# Shaping a minibinder against a tyrosine-type recombinase/integrase

The surface this binder covers on its target, a tyrosine-type recombinase/integrase from Hyphomicrobiales, runs from an acidic helix face across exposed nonpolar side chains to a loop between two other helices. The 73-residue minibinder lies against it with helices 1 and 3.

Target sequence: MKADVSRYEARWPIGTKERVWLDVLLYTGLRRGDAVRLGPQHVTDGIAVIKTEKSGFTVEVTIPLLSTLVETLDAGPIAQDAYICGDRGTALTKESFENVFREACRAAKVEKSAHGLRKMGATRAANAGATVAELEAIFG

Starting binder: DFFKEQLPNLSASLERRIAAAKDPEIKREYEEVRDQARELDRMLRNGYDEKDLIPRFLQANIDYSKTFSKAKQ

In silico complex, binder last:
């Protein structure tokens, strides 16, 4: 629910790596294995394109970045080749990210699990990206 | 409701960028996107179907990102 997102945002404001973690998940809907790989190299003119781990890296997903995510990424901190970074300023593995994101949720007193917040992101991204058919009509 | 949550976020981002813009061309480009966002808000209040407005909202976010990228160069 929105209350958990609000608690997380209050604990981890814009300019913290933990806020970047949340907003990447919320505004891309990516699974954690793909989210940890997303970086500036995947983005051109506000559109992220990345091949998914689930597809064996054969299927690309196209994700328009809403201004909210752009603002969070601009504030950072981010790594050179990944938006999601750890304390050393470098990209995280999927497993490390799962652990540190769960701890960030606990510190924010989030009632839902970190998995629940990720599932909210998938719903939000579907709404933001419209149906696949609508995206294809716009971008051809 | 997606538009009720996200259109205000776009508008808030635009106001911050307009207020901070030093390059007049960048400021003008953001103001054009703000005009797009204001038109979407007006259409939504006048009962337009949200589904019909999604492509225009996505274009506004793309235009925002293009101007943002120009400002960073």
């Amino acid at each position: 629910m929105k209350a958990d997102v609000s608690r997380y945002e209050a604990r981890w404001p814009i300019g913290t790596k933990e806020r970047v973690w949340l907003d990447v998940l919320l505004y891309t809907g990516l699974r954690r294995g793909d989210a940890v790989r997303l970086g500036p190299q995947h983005v051109t003119d506000g559109i992220a394109v990345i091949k998914t781990e689930k597809s064996g890296f054969t299927v690309e997903v196209t994700i328009p970045l809403l201004s909210t995510l752009v603002e969070t990424l601009d504030a950072g901190p981010i790594a050179q080749d990944a938006y999601i970074c750890g304390d050393r300023g470098t990209a995280l593995t999927k497993e490390s990210f799962e652990n540190v994101f769960r701890e960030a949720c606990r510190a924010a007193k989030v009632e839902k699990s970190a998995h629940g917040l990720r599932k909210m992101g998938a719903t939000r991204a579907a709404n933001a990206g419209a149906t696949v058919a609508e995206l294809e009509a716009i971008f051809g | 409701d997606f538009f009720k949550e996200q259109l205000p976020n776009l508008s808030a981002s635009l106001e911050r960028r307009i207020a901070a813009a030093k390059d007049p061309e960048i400021k003008r480009e953001y103001e054009e996107v703000r005009d797009q966002a204001r038109e979407l808000d007006r259409m939504l209040r006048n009962g337009y179907d949200e589904k019909d407005l999604i492509p225009r909202f996505l274009q506004a976010n793309i235009d925002y990102s293009k101007t943002f990228s120009k400002a960073k160069q």

All structures here are computer predictions, and every outcome comes from scoring the modelled interface rather than from measurement. Each round makes one or more swaps in the incumbent, the best design so far. Swapped residues always belong to the binder.

## The acidic helix and the opposite loop

Round 1 makes Ser13→Leu/Arg17→His in helix 1. Ser13 rests against target Glu71, while Arg17 forms salt bridges with target Glu71 and Asp74. Predicted binding is greatly reduced, and the variant cannot be placed reliably on the target. Histidine is shorter than arginine and mostly uncharged, so lost charge pairing is a likely cause, although the two swaps are not separated.

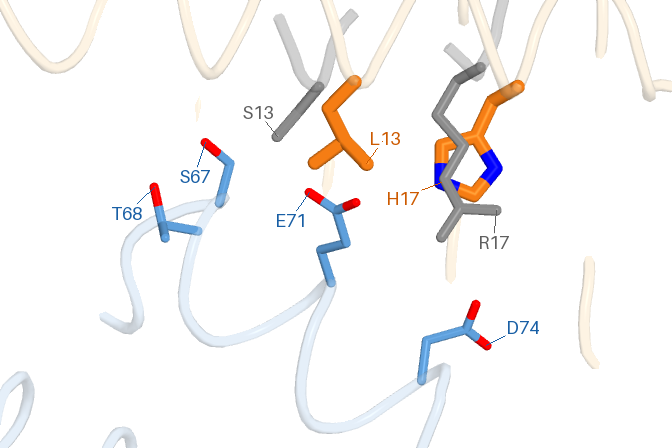
Ser13→Leu/Arg17→His near target Ser67, Thr68, Glu71 and Asp74, with old side chains gray, new ones orange and target residues blue. In every panel, a dashed line is a polar contact in that particular model; a bond that most other predictions lack is treated as absent in the text.

Round 2 tries Ile54→Arg/Pro55→Arg in helix 3. Ile54 only grazes target Ala130, and Pro55 has no consistent partner. Predicted binding is improved, and this design becomes the incumbent. Arg54 hydrogen-bonds to the backbone of target Ala126, Asn127 and Gly129 and pairs with Glu134, while Arg55 lies against target Ile138. Elsewhere, binder Arg16 gains a salt bridge to target Glu71. Arginine plausibly suits the exposed carbonyls at the end of a target helix, and removing proline may also steady helix 3.

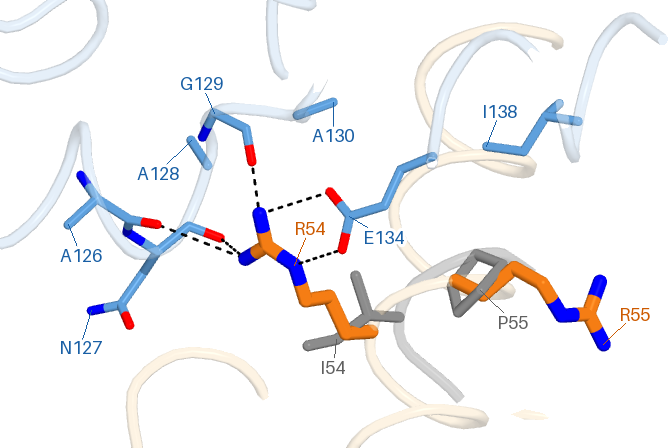
Ile54→Arg/Pro55→Arg with target Ala126 through Ala130, Glu134 and Ile138.

Round 3 makes the single swap Arg17→Tyr, replacing the side chain that bridges target Glu71 and Asp74. Predicted affinity is far lower, with no dependable binding pose. A neutral ring apparently cannot stand in for a positive charge between two carboxylates.

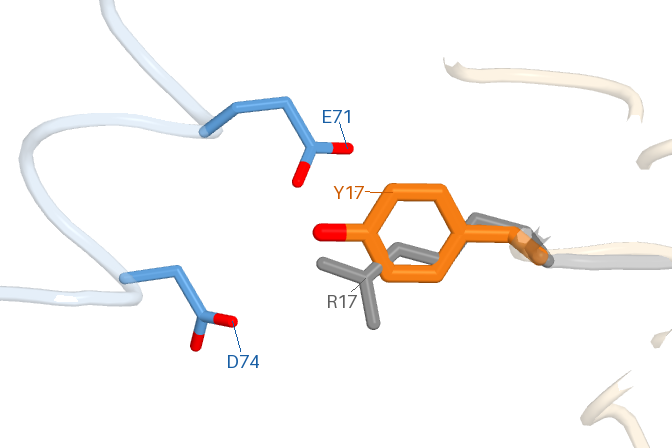
Arg17→Tyr, overlaid on the incumbent's pose, with target Glu71 and Asp74.

Round 4 combines Glu5→Gln/Lys72→Asn. Glu5 now just brushes target Lys2, while Lys72 forms a salt bridge with target Asp74. The variant is predicted to bind much more weakly, and its placement is uncertain. Both swaps remove a charge; the firmer contact makes Lys72 the likelier loss.

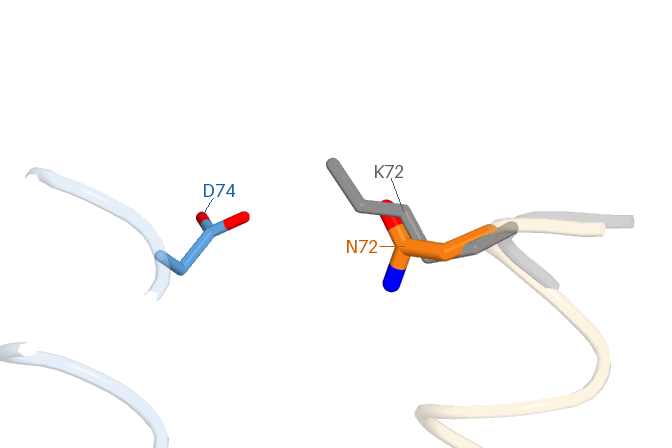
Lys72→Asn, overlaid on the incumbent's pose, with target Asp74.

## The nonpolar patch at target Pro64 and Leu66

Round 5 introduces Asp1→Val/Phe57→His. Asp1, at the binder's tip, makes no lasting contact, and Phe57 in helix 3 leans on target Leu66. Predicted binding is essentially unchanged, so the incumbent stays. Val1 also finds no partner, and His57 still meets Leu66, suggesting that a smaller ring can serve here.

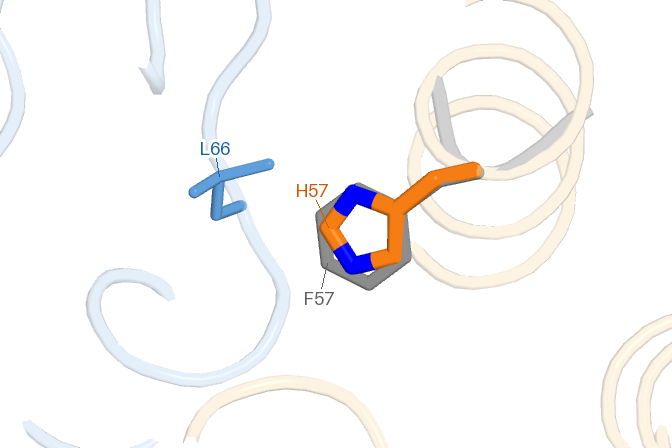
Phe57→His beside target Leu66.

Round 6 tests Phe57→Tyr/Asn61→His. Both old residues touch target Leu66, and Asn61 also hydrogen-bonds to the backbone of target Ser67. The pair is inferior by the score. Tyr57 scarcely reaches Leu66, while His61 touches Leu66 and Ser67 without the hydrogen bond. Binder Arg16 also loses its salt bridge. The missing polar contacts may account for the decline, but either swap could be responsible.

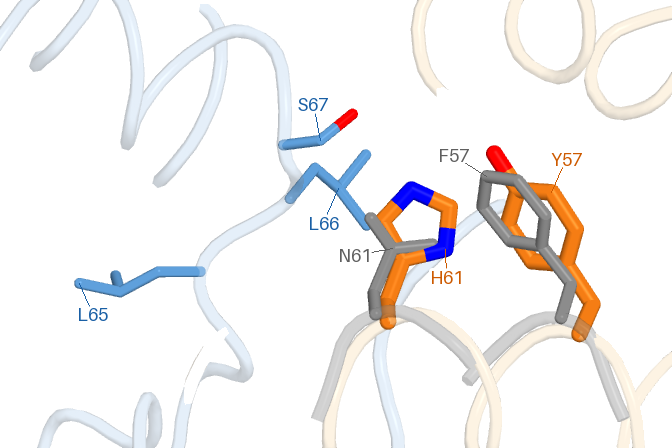
Phe57→Tyr/Asn61→His with target Leu65, Leu66 and Ser67.

Round 7 makes Leu58→Phe/Phe68→Asn, both in helix 3. Leu58 sits against target Pro64, and Phe68 covers target Val70 and Asp74. Predicted binding is sharply reduced, and no trustworthy pose emerges. A small polar asparagine probably cannot replace the ring's broad contact, though added bulk at binder position 58 may contribute.

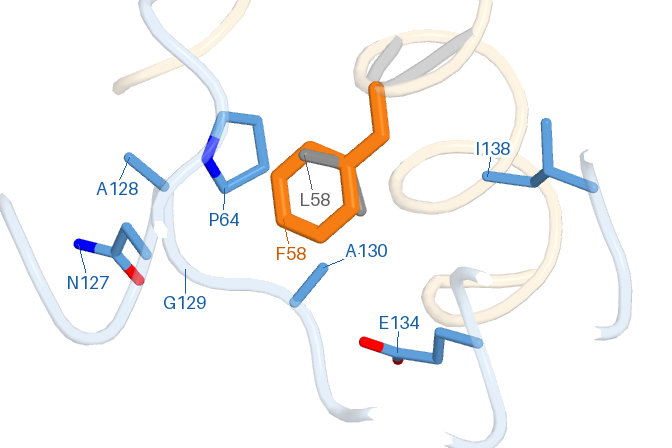
Leu58→Phe, overlaid on the incumbent's pose, near target Pro64, Ala130 and Ile138.

Round 8 revisits the contact with target Pro64 through Leu58→Ile alone. Predicted affinity is about the same, and leucine is retained. Ile58 touches target Pro64 and Ala130, so the site seems to tolerate different branching in a nonpolar side chain of equal size.

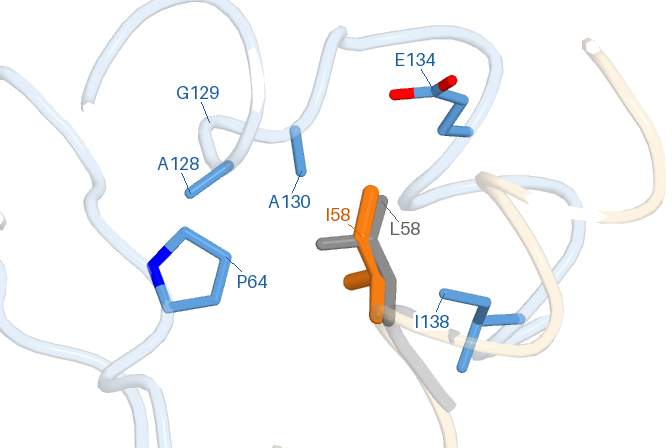
Leu58→Ile among target residues including Pro64, Ala130 and Ile138.

## Around target Tyr27, Glu134 and Phe139

Round 9 makes Gln6→Glu in helix 1, where glutamine hydrogen-bonds to target Thr68. This design is predicted to bind more tightly and takes over as the incumbent. Glu6 keeps that bond, adds one to target Tyr27 and also rests against that tyrosine, although binder Tyr64 and Ser65 lose some contacts. With shape nearly conserved, the likely advantage is a carboxylate that accepts hydrogen bonds from both hydroxyl groups.

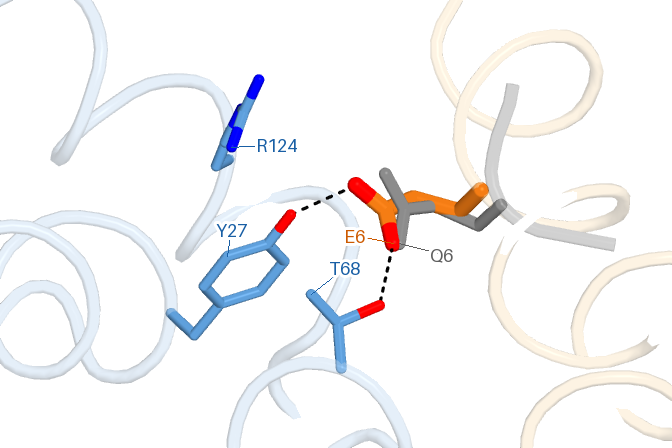
Gln6→Glu with target Tyr27, Thr68 and Arg124.

Round 10 tries Arg54→Leu/Phe57→Tyr. Arg54 engages target Glu134 and the backbone of target Asn127, and Phe57 contacts target Leu66. Predicted affinity is lower. Leu54 only skims target Asn127 and Thr131, Tyr57 keeps the Leu66 contact, and binder Phe2 loses target Asn127 and Ala128. Leucine's inability to make arginine's polar bonds is a plausible cause, but Tyr57 has now appeared in two inferior designs and may share responsibility.

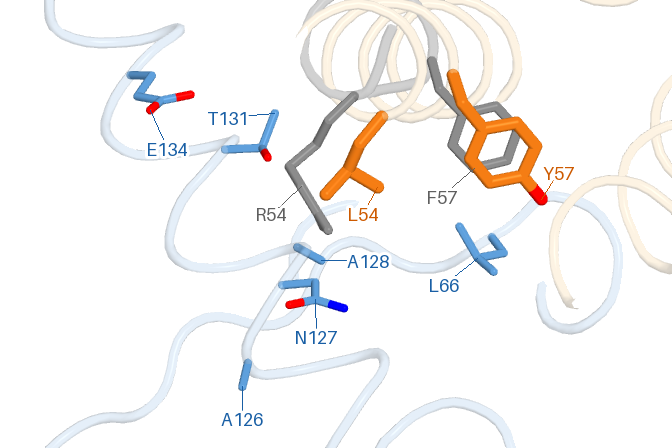
Arg54→Leu/Phe57→Tyr near target Leu66, Asn127, Thr131 and Glu134.

Round 11 pairs Leu10→Phe/Ile62→Val. Leu10 in helix 1 lightly touches target Ser67, while Ile62 in helix 3 nestles among target Ile47, Ile138 and Phe139. By the score, the variant is far inferior. Phe10 settles against Ser67, but Val62 reaches only Phe139. Valine probably underfills this hydrophobic site, though the larger Phe10 could also disturb the fit.

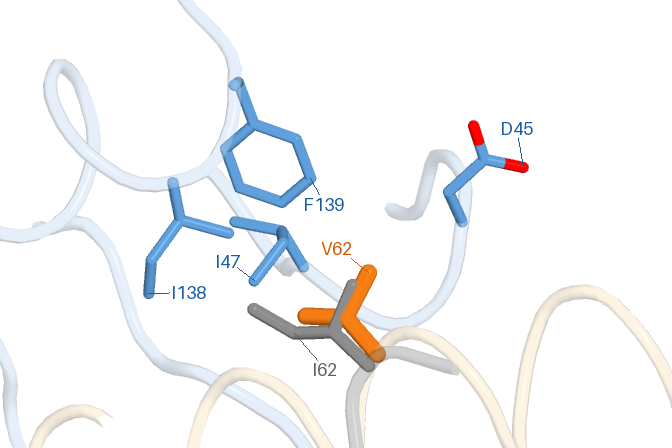
Ile62→Val with target Asp45, Ile47, Ile138 and Phe139.

## Along the target helix from Ser67 to Asp74

Round 12 makes Ser65→Thr/Phe68→Leu. Ser65 in helix 3 has faint contacts with target Asp45, Gly46, Leu65 and Val70, and Phe68 lies over target Val70 and Asp74. Predicted binding is strongly reduced. Thr65 presses on Gly46 and Val70, whereas Leu68 merely brushes target Val70 and Glu71. Hydrophobicity alone may be insufficient at binder position 68, or threonine's branch may crowd the target.

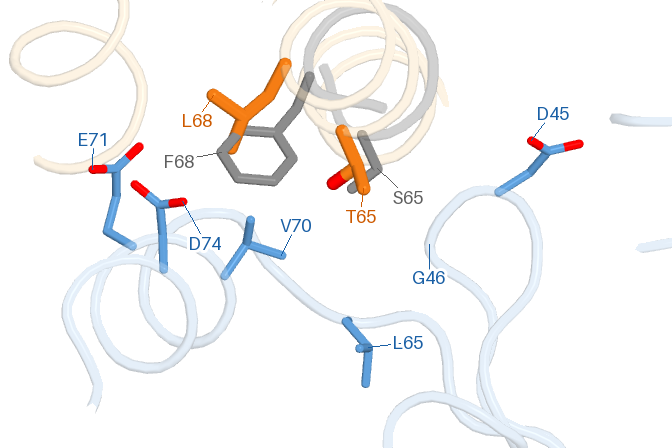
Ser65→Thr/Phe68→Leu with target Asp45, Gly46, Leu65, Val70, Glu71 and Asp74.

Round 13 tests Ser13→Phe/Ser65→Ala. Ser13 touches target Glu71, and Ser65 has the same faint contacts as before. Predicted affinity is higher, and both swaps enter the incumbent. Phe13 spreads across target Ser67, Thr68 and Glu71, Ala65 grazes target Gly46 and Val70, and binder Gln59 gains contact with target Ile138. The ring's wider coverage may help, as may alanine's preference for helices; neither is tested alone.

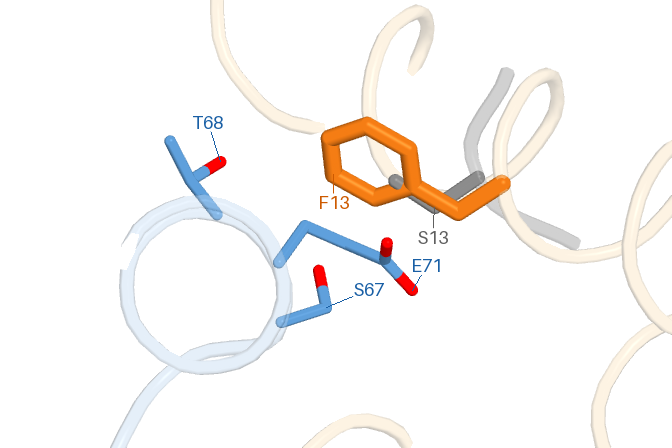
Ser13→Phe with target Ser67, Thr68 and Glu71.

Round 14 introduces Leu58→Trp/Phe68→Ile. Leu58 now contacts target Pro64, Ala130 and Ile138, and Phe68 still covers target Val70 and Asp74. The result is predicted to bind more weakly. Trp58 meets target Pro64, Leu66, Ala128 and Ala130 and hydrogen-bonds to the Ala128 backbone, but gives up Ile138. Ile68 makes only glancing contacts. Loss of the Phe68 ring may outweigh anything tryptophan adds, which would agree with rounds 7 and 12.

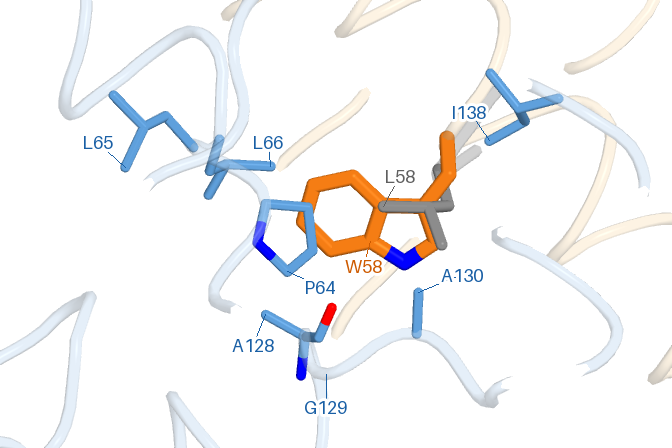
Leu58→Trp near target Pro64, Leu66, Ala128, Ala130 and Ile138.

Round 15 combines Arg17→Tyr/Ala65→Tyr. Arg17 pairs with target Glu71 and Asp74, while Ala65 sits lightly by target Gly46 and Val70. Predicted binding is greatly reduced, leaving no reliable pose. Arg17→Tyr alone had this effect in round 3, so little can be inferred about Tyr65.

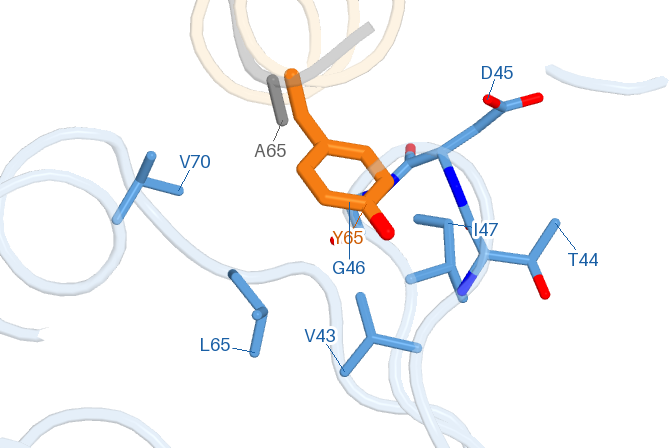
Ala65→Tyr, overlaid on the incumbent's pose, with target Val43 through Ile47, Leu65 and Val70.

## The start of binder helix 1

Round 16 makes Phe2→Met/Glu6→Asp. Phe2 lies among target Leu66, Arg124, Asn127 and Ala128, and Glu6 bonds to target Tyr27 and Thr68. Predicted affinity is much lower. Met2 contacts target Met120, Arg124 and Asn127 but not Leu66 or Ala128, and Asp6 makes neither hydrogen bond. Farther away, binder Arg54 loses its salt bridge and binder Phe57 leaves target Leu66. Aspartate seems too short despite its matching charge, and the two swaps together may shift the binder's seating.

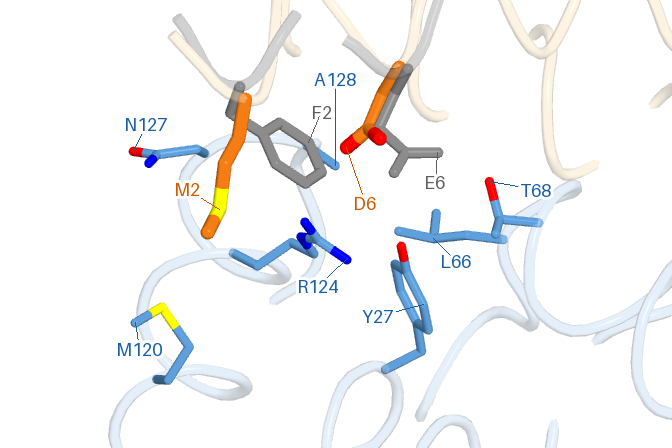
Phe2→Met/Glu6→Asp with target Tyr27, Leu66, Thr68, Met120, Arg124, Asn127 and Ala128.

## The whole interface

The best design is the incumbent from round 13, carrying Gln6→Glu/Ser13→Phe/Ile54→Arg/Pro55→Arg/Ser65→Ala. It is far superior to the start by the score, and its interface is predicted with confidence.

Final binder: DFFKEELPNLSAFLERRIAAAKDPEIKREYEEVRDQARELDRMLRNGYDEKDLRRRFLQANIDYAKTFSKAKQ

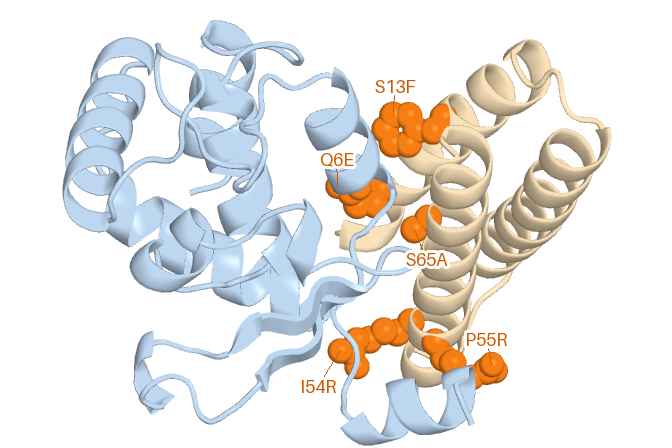
The final complex, with the target pale blue, the binder pale orange and side chains that differ from the start as orange spheres.

The predictions favor positive charge facing target Glu71 and Asp74, supplied by binder Arg17 together with Arg16 and Lys72. They also favor polar side chains that reach specific partners: binder Glu6 for target Tyr27 and Thr68, binder Arg54 for target Glu134 and the nearby backbone, and binder Asn61 for target Ser67.

For nonpolar contact, the favored binder has phenylalanine at positions 2, 13 and 68, isoleucine at 62 and a small residue at 65. Position 58 accepts leucine or isoleucine, and position 57 phenylalanine or histidine. The preferences for Arg17 and Glu6 rest on single swaps, whereas most others are inferred from pairs. On this evidence, avoid neutralizing the binder's charges opposite the acidic helix, shortening its Glu6 or Ile62, or giving up the rings of its Phe2 and Phe68.